The target is the ferredoxin component of dicamba O-demethylase from Stenotrophomonas maltophilia: MPQITVVNQSGEESSVEASEGRTLMEVIRDSGFDELLALCGGCCSCATCHVHIDPAFMDKLPEMSEDENDLLDSSDHRNEYSRLSCQIPVTGALEGIKVTIAQED

The starting design is a 92-residue minibinder: SAAARRRRIKKTFRELTIEISAQFMEVVEDIKREAARRGLSDDELIEVLRKPVRKIIARVVARLARKEPDAVRAVVDKVKRIHFRAVERIVR

This is the structural model for those sequences.
């Protein structure tokens, strides 16, 4: 199980064990980070699971879909490391990744 | 200005996707539960969901169009695309 670091909206870091086969959104939500609203439940129909990904891990992620890109464009907090956490499956390649919960719009 | 119009469009798109998603998740989960009881295939479930999802989209779009008609017009096709694809993602 990869260990990931979750940074909440206050900047506090927590280490979390992440089960492969789940998404980053599911791991973060199930670990008690209620600030990640995830209102659409991970179906890529809203941007409320928005996170900033550790720059060192950007090349280990699946390609961003057209829908994810359009949803992220609606956020004032989008940057070059933005992803929707429901679109990132947990794999061993993510061991040590830092994931920051984006501020709400 | 062009920047101000772009910001209004972004804000309207964000509001539409959040409001539609919040409403349609509950409806979709209810219908999925019934479909599992009836043994519907994925394709049958997607078809059953089209009308309820279309109704939610139409209702939210109409409400926001009173406030921001031009911004809604600019994004409504993307909103429809995203949410009908979301139905497929939930089902499949």
């Amino acid at each position: 199980m990869p260990q990931i670091t979750v940074v909440n909206q206050s900047g506090e870091e927590s280490s979390v064990e992440a089960s492969e086969g789940r998404t980053l959104m599911e791991v973060i939500r199930d670990s008690g980070f209620d600030e990640l609203l995830a209102l659409c439940g991970g179906c890529c129909s809203c941007a409320t699971c928005h996170v900033h990904i550790d720059p060192a891990f950007m090349d280990k992620l699946p390609e961003m879909s057209e829908d994810e890109n359009d949803l992220l464009d609606s956020s004032d907090h989008r940057n070059e490391y933005s992803r929707l956490s429901c679109q990132i499956p947990v794999t061993g390649a993510l061991e040590g990744i830092k994931v920051t919960i984006a501020q709400e719009d | 200005s062009a920047a101000a119009r772009r910001r209004r469009i972004k804000k309207t798109f964000r509001e539409l996707t959040i409001e539609i998603s919040a409403q349609f998740m509950e409806v979709v989960e209810d219908i999925k539960r019934e479909a599992a009881r009836r043994g519907l295939s994925d394709d049958e479930l997607i078809e059953v969901l089209r009308k309820p999802v279309r109704k939610i989209i139409a209702r939210v779009v109409a409400r926001l169009a009173r406030k921001e008609p031009d911004a809604v017009r600019a994004v409504v096709d993307k909103v429809k695309r995203i949410h009908f694809r979301a139905v497929e993602r939930i089902v499949r």

The site on the target pairs a cysteine-rich loop, from Leu39 to Thr48, with an acidic helix carrying Glu66, Asp67 and Asp70. Leu71 and Ser74 offer uncharged surface on that helix, and Asp76 and Asp105 add negative charge from loops. The binder meets this site with helices 1 and 3. All structures and binding outcomes here are computational predictions, and none has been measured. Mutations always refer to the binder, and each candidate is built on and compared with the best design so far, the reference.

## Candidate 1: a mutation in each helix

Should Lys11Glu, Lys51Arg and Asp77Gly be adopted, the target is predicted to be held more weakly. None of these positions touches the target steadily, before or after, yet binder Phe13 loses target Leu71 and binder Lys78 loses target Asp70, while a few other contacts form. Glycine may loosen helix 3, and Glu11 adds negative charge against an acidic partner, but their effects cannot be separated.

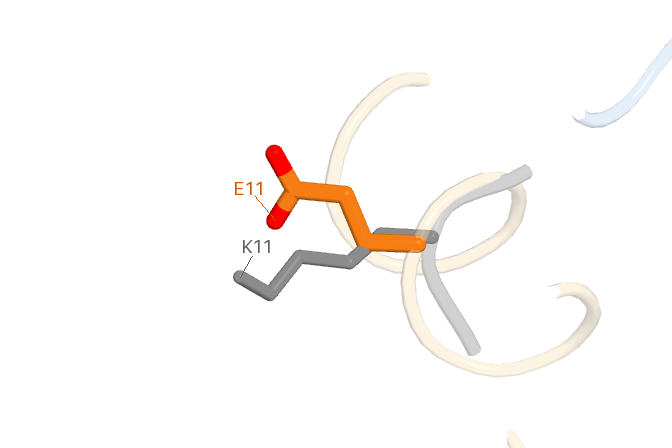
Lys11Glu is shown with no target residue near enough to draw; in close-ups, old side chains are gray, new ones orange and target residues blue. In every panel, a dashed line is a polar contact in that particular model; the text counts only contacts that most of the models share.

## Candidate 2: histidine at 85

Here Arg85His is examined, and predicted binding is diminished by it. The arginine, on helix 3, forms salt bridges with target Glu66 and Asp67. Histidine lies against Asp67 and hydrogen-bonds to it, but makes neither bridge. A shorter, mostly neutral side chain probably serves these carboxylates less well.

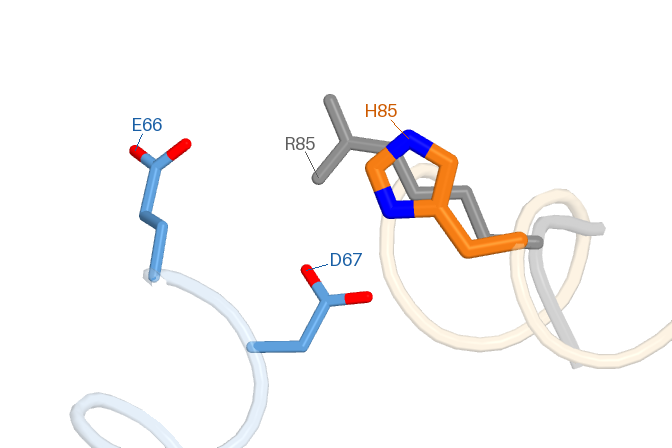
Arg85His is shown with target Glu66 and Asp67.

## Candidate 3: tryptophans at 25 and 89

The expected effect of Met25Trp with Arg89Trp on affinity is strongly detrimental. In the reference, binder Met25 rests on target Cys40, while binder Arg89 hydrogen-bonds to the backbone of target Cys43 and Cys44 and pairs with Asp67. The mutant cannot be placed reliably, so its contacts are unknown. Bulky indoles may crowd the loop, and tryptophan cannot replace the arginine's charge.

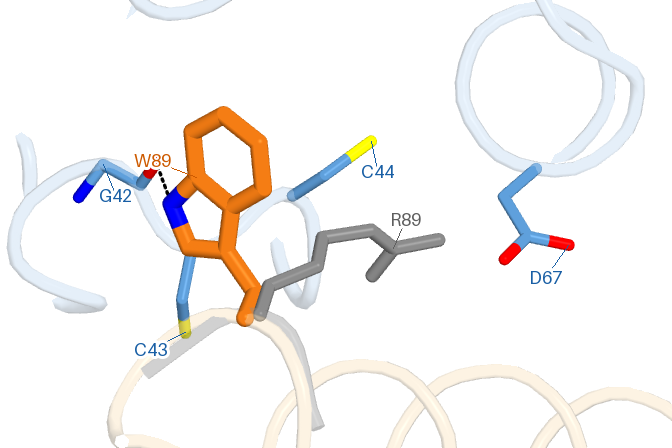
Arg89Trp is shown with target Gly42, Cys43, Cys44 and Asp67.

## Candidate 4: positions 21 and 85

Within the binder, Ser21Thr and Arg85His together probably decrease predicted affinity. On helix 1, Thr21 keeps the serine's hydrogen bonds to target Ser45 and extends its packing from Cys40 to Leu39 and Cys46. Binder His85 again gives up the salt bridges to target Glu66 and Asp67. Since Arg85His is unfavorable alone, it may obscure whatever threonine contributes.

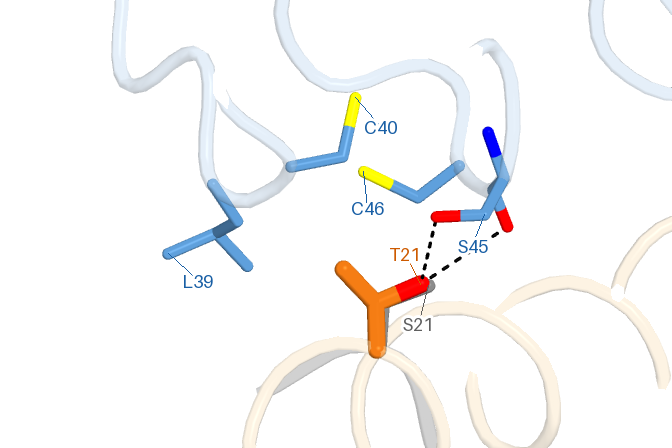
Ser21Thr is shown with target Leu39, Cys40, Ser45 and Cys46.

## Candidate 5: positions 7, 21 and 50

Should Arg7Gln, Ser21Thr and Arg50Ala be adopted, the target is predicted to be held far more tightly. On helix 1, Arg7 only grazes target Asp76, whereas Gln7 hydrogen-bonds to it. Binder Thr21 again adds target Leu39 and Cys46 while bonding to the backbone and side chain of Ser45. Threonine seems suited to this loop, keeping the hydroxyl and adding a methyl group for packing.

Position 50, on helix 2, has no lasting target contact as either residue. No single mutation can take the credit, and all three pass into the new reference.

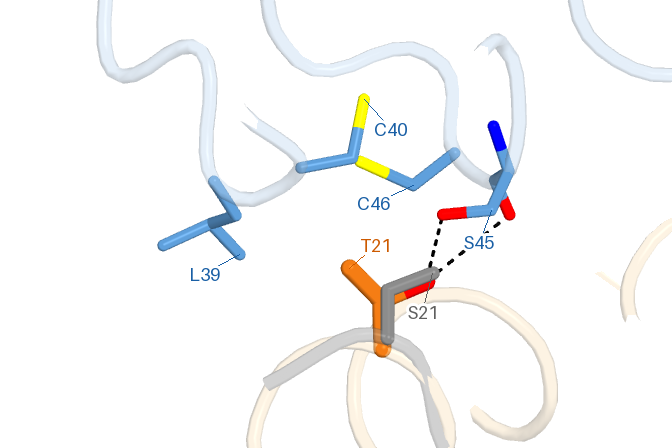
Ser21Thr appears beside target Leu39, Cys40, Ser45 and Cys46.

## Candidate 6: along helix 1

Here Gln7Tyr, Phe13Arg and Thr21Val are examined, and modelled binding is greatly diminished. No trustworthy arrangement of the complex emerges, so only the old contacts guide interpretation. Valine matches threonine's shape but lacks the hydroxyl for target Ser45. Arginine puts a charge where binder Phe13 covers target Asp70, Leu71 and Ser74, and tyrosine may not reproduce the glutamine's bond to target Asp76. Any of these could contribute.

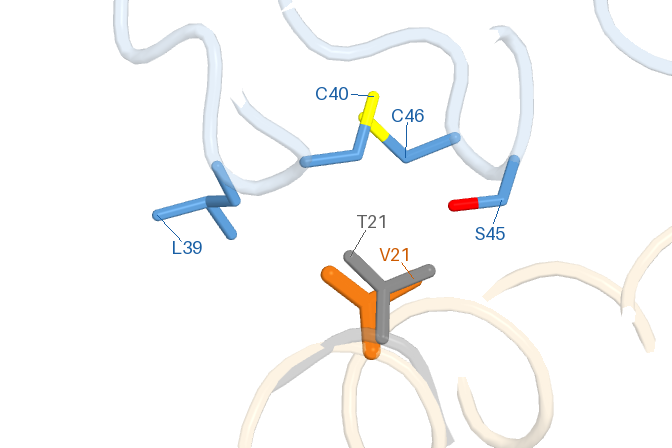
Thr21Val is shown with target Leu39, Cys40, Ser45 and Cys46.

## Candidate 7: positions 13 and 53

The expected effect of Phe13Met with Val53Leu on affinity is beneficial. Methionine keeps the ring's contacts with target Asp70 and Ser74 but lets go of Leu71, and position 53 on helix 2 stays out of the interface. The contacts do not explain the gain. A flexible methionine might settle more easily against the target helix, or leucine might improve the binder's own packing. Both mutations join the reference.

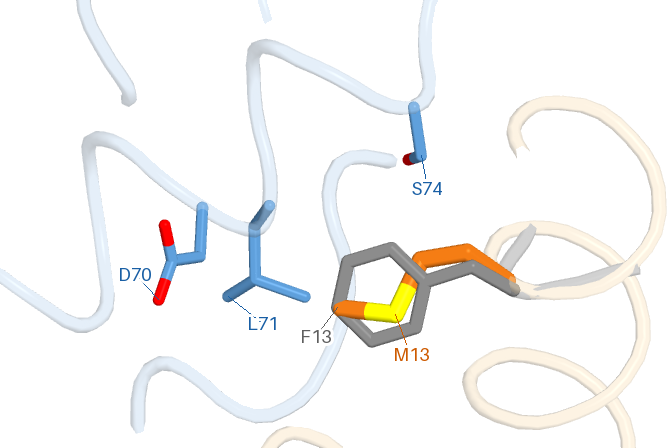
Phe13Met is shown with target Asp70, Leu71 and Ser74.

## Candidate 8: positions 38 and 50

Within the binder, Arg38Gln and Ala50Arg sharply decrease predicted affinity. Neither position engages the target consistently in either design. Elsewhere, binder Lys10 leaves target Ser74, and binder Arg14 loses its hydrogen bond to the Ser74 backbone and its salt bridge to target Asp76. An indirect shift of helix 1 is plausible. Restoring Arg50 may undo part of candidate 5's gain, although Arg38Gln confounds that reading.

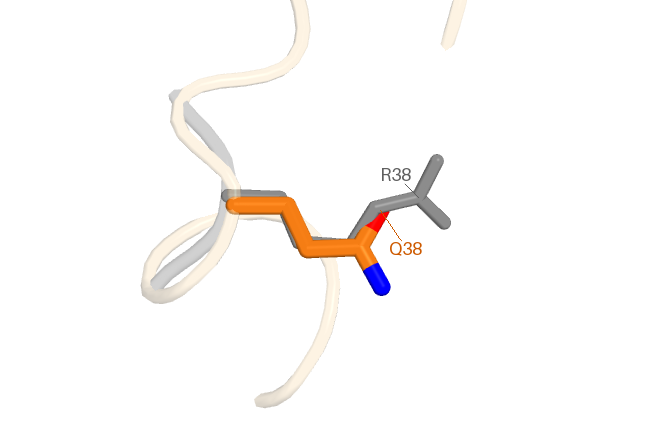
Arg38Gln is shown with no target residue within drawing distance.

## Candidate 9: positions 78 and 82

Should Lys78Arg and Ile82Phe be adopted, the target is expected to be held far more weakly. Binder Ile82 sits against target Ser45, Asp67 and Leu71, where loop and helix meet. Phenylalanine keeps those neighbors and reaches target Asp70 too, but binder Arg78 only brushes that aspartate, on which the lysine rests, and binder Met13 loses it. The larger ring may be displacing nearby side chains, though it is not tested alone.

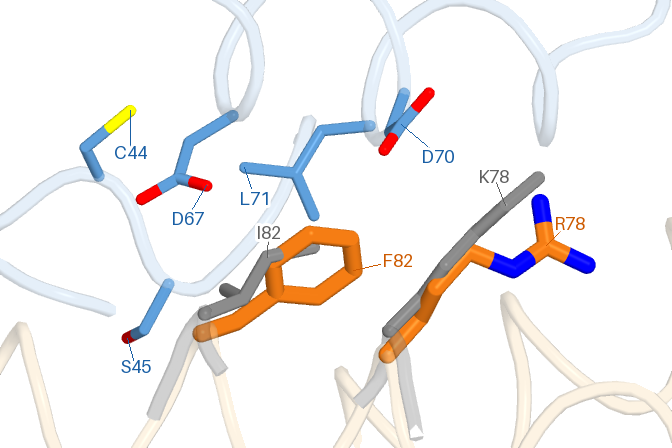
Ile82Phe and Lys78Arg are shown with target Cys44, Ser45, Asp67, Asp70 and Leu71.

## Candidate 10: positions 14, 21 and 83

Here Arg14Asp, Thr21Gly and His83Leu are examined, and computed binding is greatly diminished. The binder's placement becomes uncertain. In the reference, binder Arg14 bonds to the backbone of target Ser74 and pairs with Asp76 and Asp105, which would probably repel an aspartate. Binder Thr21 and His83 both hydrogen-bond to target Ser45, and neither glycine nor leucine has a side chain able to do so.

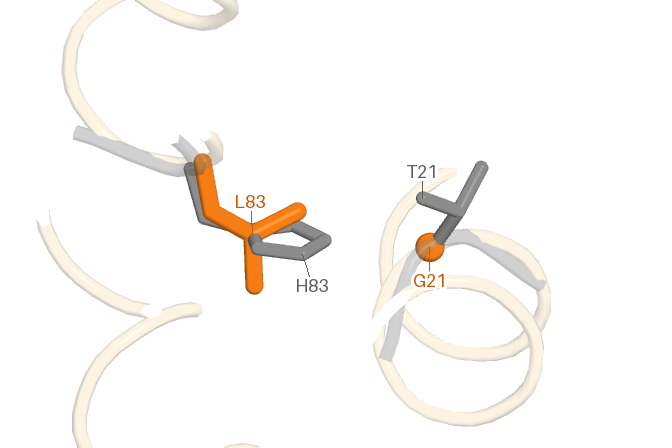
Thr21Gly and His83Leu are shown with the old binder laid onto the new pose and no target residue close enough to draw.

## Candidate 11: positions 17 and 81

The predicted effect of Thr17Leu with Arg81Asp on affinity is strongly detrimental. Leucine touches target Leu71 just as threonine does. Binder Arg81, however, forms salt bridges with target Glu66, Asp67 and Asp70, and Asp81 holds on to none of them. Reversing the charge opposite this acidic cluster is the likelier cause, though the leucine's extra bulk may also count.

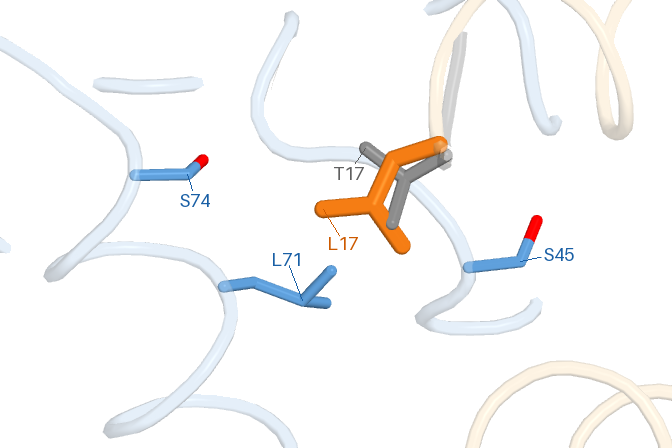
Thr17Leu is shown with target Ser45, Leu71 and Ser74.

## Candidate 12: leucine at 24

Within the binder, the Phe24Leu change decreases predicted affinity. Neither side chain makes a persistent target contact from this position on helix 1. Other residues even gain contacts, including binder Thr17 with target Cys46, so the interface offers no clear explanation. The ring may help support the binder's fold.

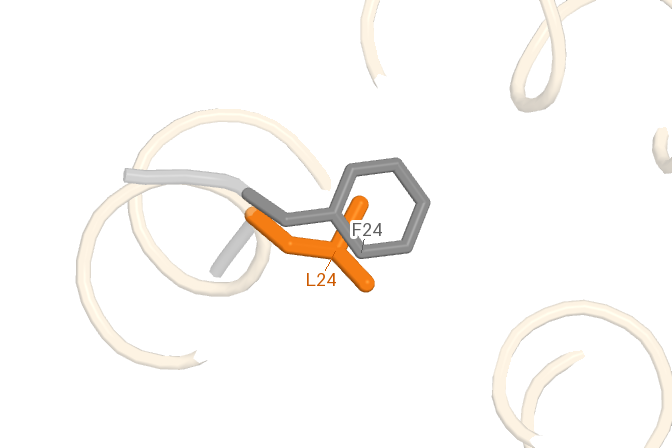
Phe24Leu is shown without target residues, none being close enough.

## Candidate 13: positions 17 and 21

Should Thr17Val and Thr21Ala be adopted, the target is predicted to be held more weakly. Binder Val17 keeps target Leu71 and adds Cys46. Binder Ala21 loses the hydrogen bonds to target Ser45 and the contact with Leu39, and only skims Cys40, Ser45 and Cys46. That loss probably outweighs anything valine adds, consistent with the other candidates that remove the hydroxyl at 21.

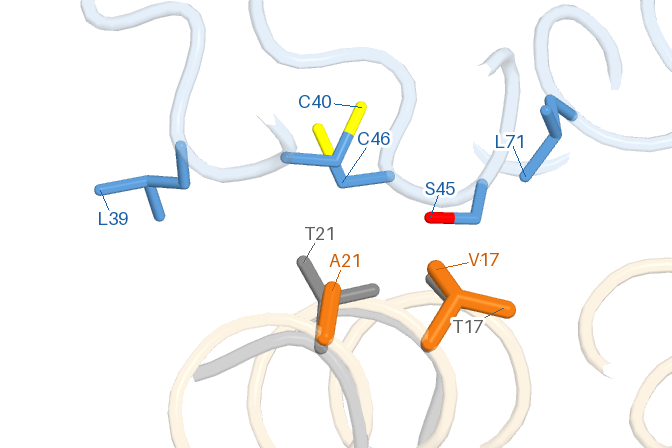
Thr21Ala and Thr17Val are shown with target Leu39, Cys40, Ser45, Cys46 and Leu71.

## Candidate 14: leucine at 22

Here Ala22Leu is examined, and modelled binding is diminished by it. Leucine reaches target Leu39, which alanine does not. Further along helix 1, though, binder Lys10, Met13 and Ile18 lose their packing against target Ser74, Asp70 and Thr48, respectively. The new hydrophobic contact seems to come at the price of how the whole helix sits.

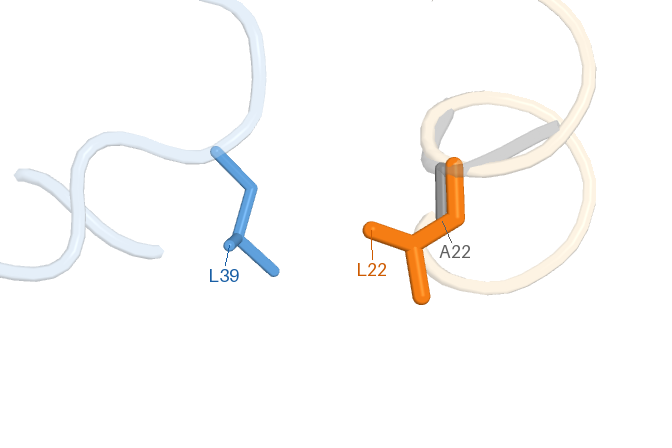
Ala22Leu is shown with target Leu39.

## Candidate 15: isoleucine at 80

The expected effect of Lys80Ile on affinity is beneficial. This helix 3 position has no stable target contact before or after, so direct interactions do not account for the result. Isoleucine may steady the segment that presents binder Arg81 and Ile82 to the target. The mutation is kept.

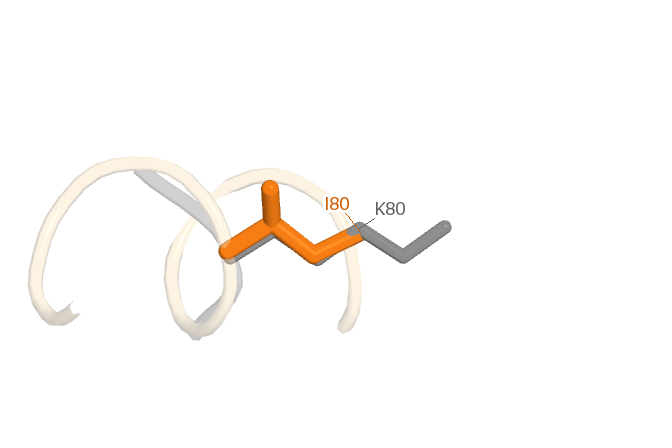
Lys80Ile is shown with no target residue near enough to include.

## The resulting design

Candidate 15 is the best overall and is predicted to bind far better than the start. It carries Arg7Gln, Phe13Met, Ser21Thr, Arg50Ala, Val53Leu and Lys80Ile.

Its sequence is: SAAARRQRIKKTMRELTIEITAQFMEVVEDIKREAARRGLSDDELIEVLAKPLRKIIARVVARLARKEPDAVRAVVDKVIRIHFRAVERIVR

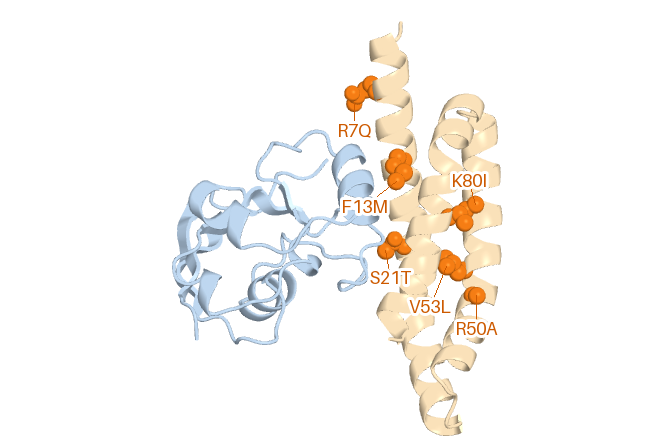
The whole final complex has the target in pale blue, the binder in pale orange and the side chains that differ from the start as orange spheres.

## What this target wants

The predictions favor positive side chains facing the target's acids: binder Lys78, Arg81, Arg85 and Arg89 along target Glu66, Asp67 and Asp70, and binder Lys10 and Arg14 at target Asp76, with the arginine also reaching Asp105. A neutral hydrogen-bond donor serves at binder position 7.

At the cysteine-rich loop they favor a small hydroxyl-bearing residue at binder position 21, threonine in the best design, together with the bonds from binder Arg89 to the loop backbone. Modest side chains supply the packing, with binder Met13, Thr17 and Ile82 against the target helix and binder Ile18, Met25, Ala86 and Ile90 along the loop. Outside the interface, they favor binder Phe24 and Ile80, while Ala50 and Leu53 are supported only in combination with other mutations.

The predictions argue against histidine at binder position 85 and leucine at 22 or 24. Less directly, since these come from combined mutations, they also argue against acids at 14 or 81, removing the hydroxyl at 21, and large aromatic rings at 25, 82 or 89.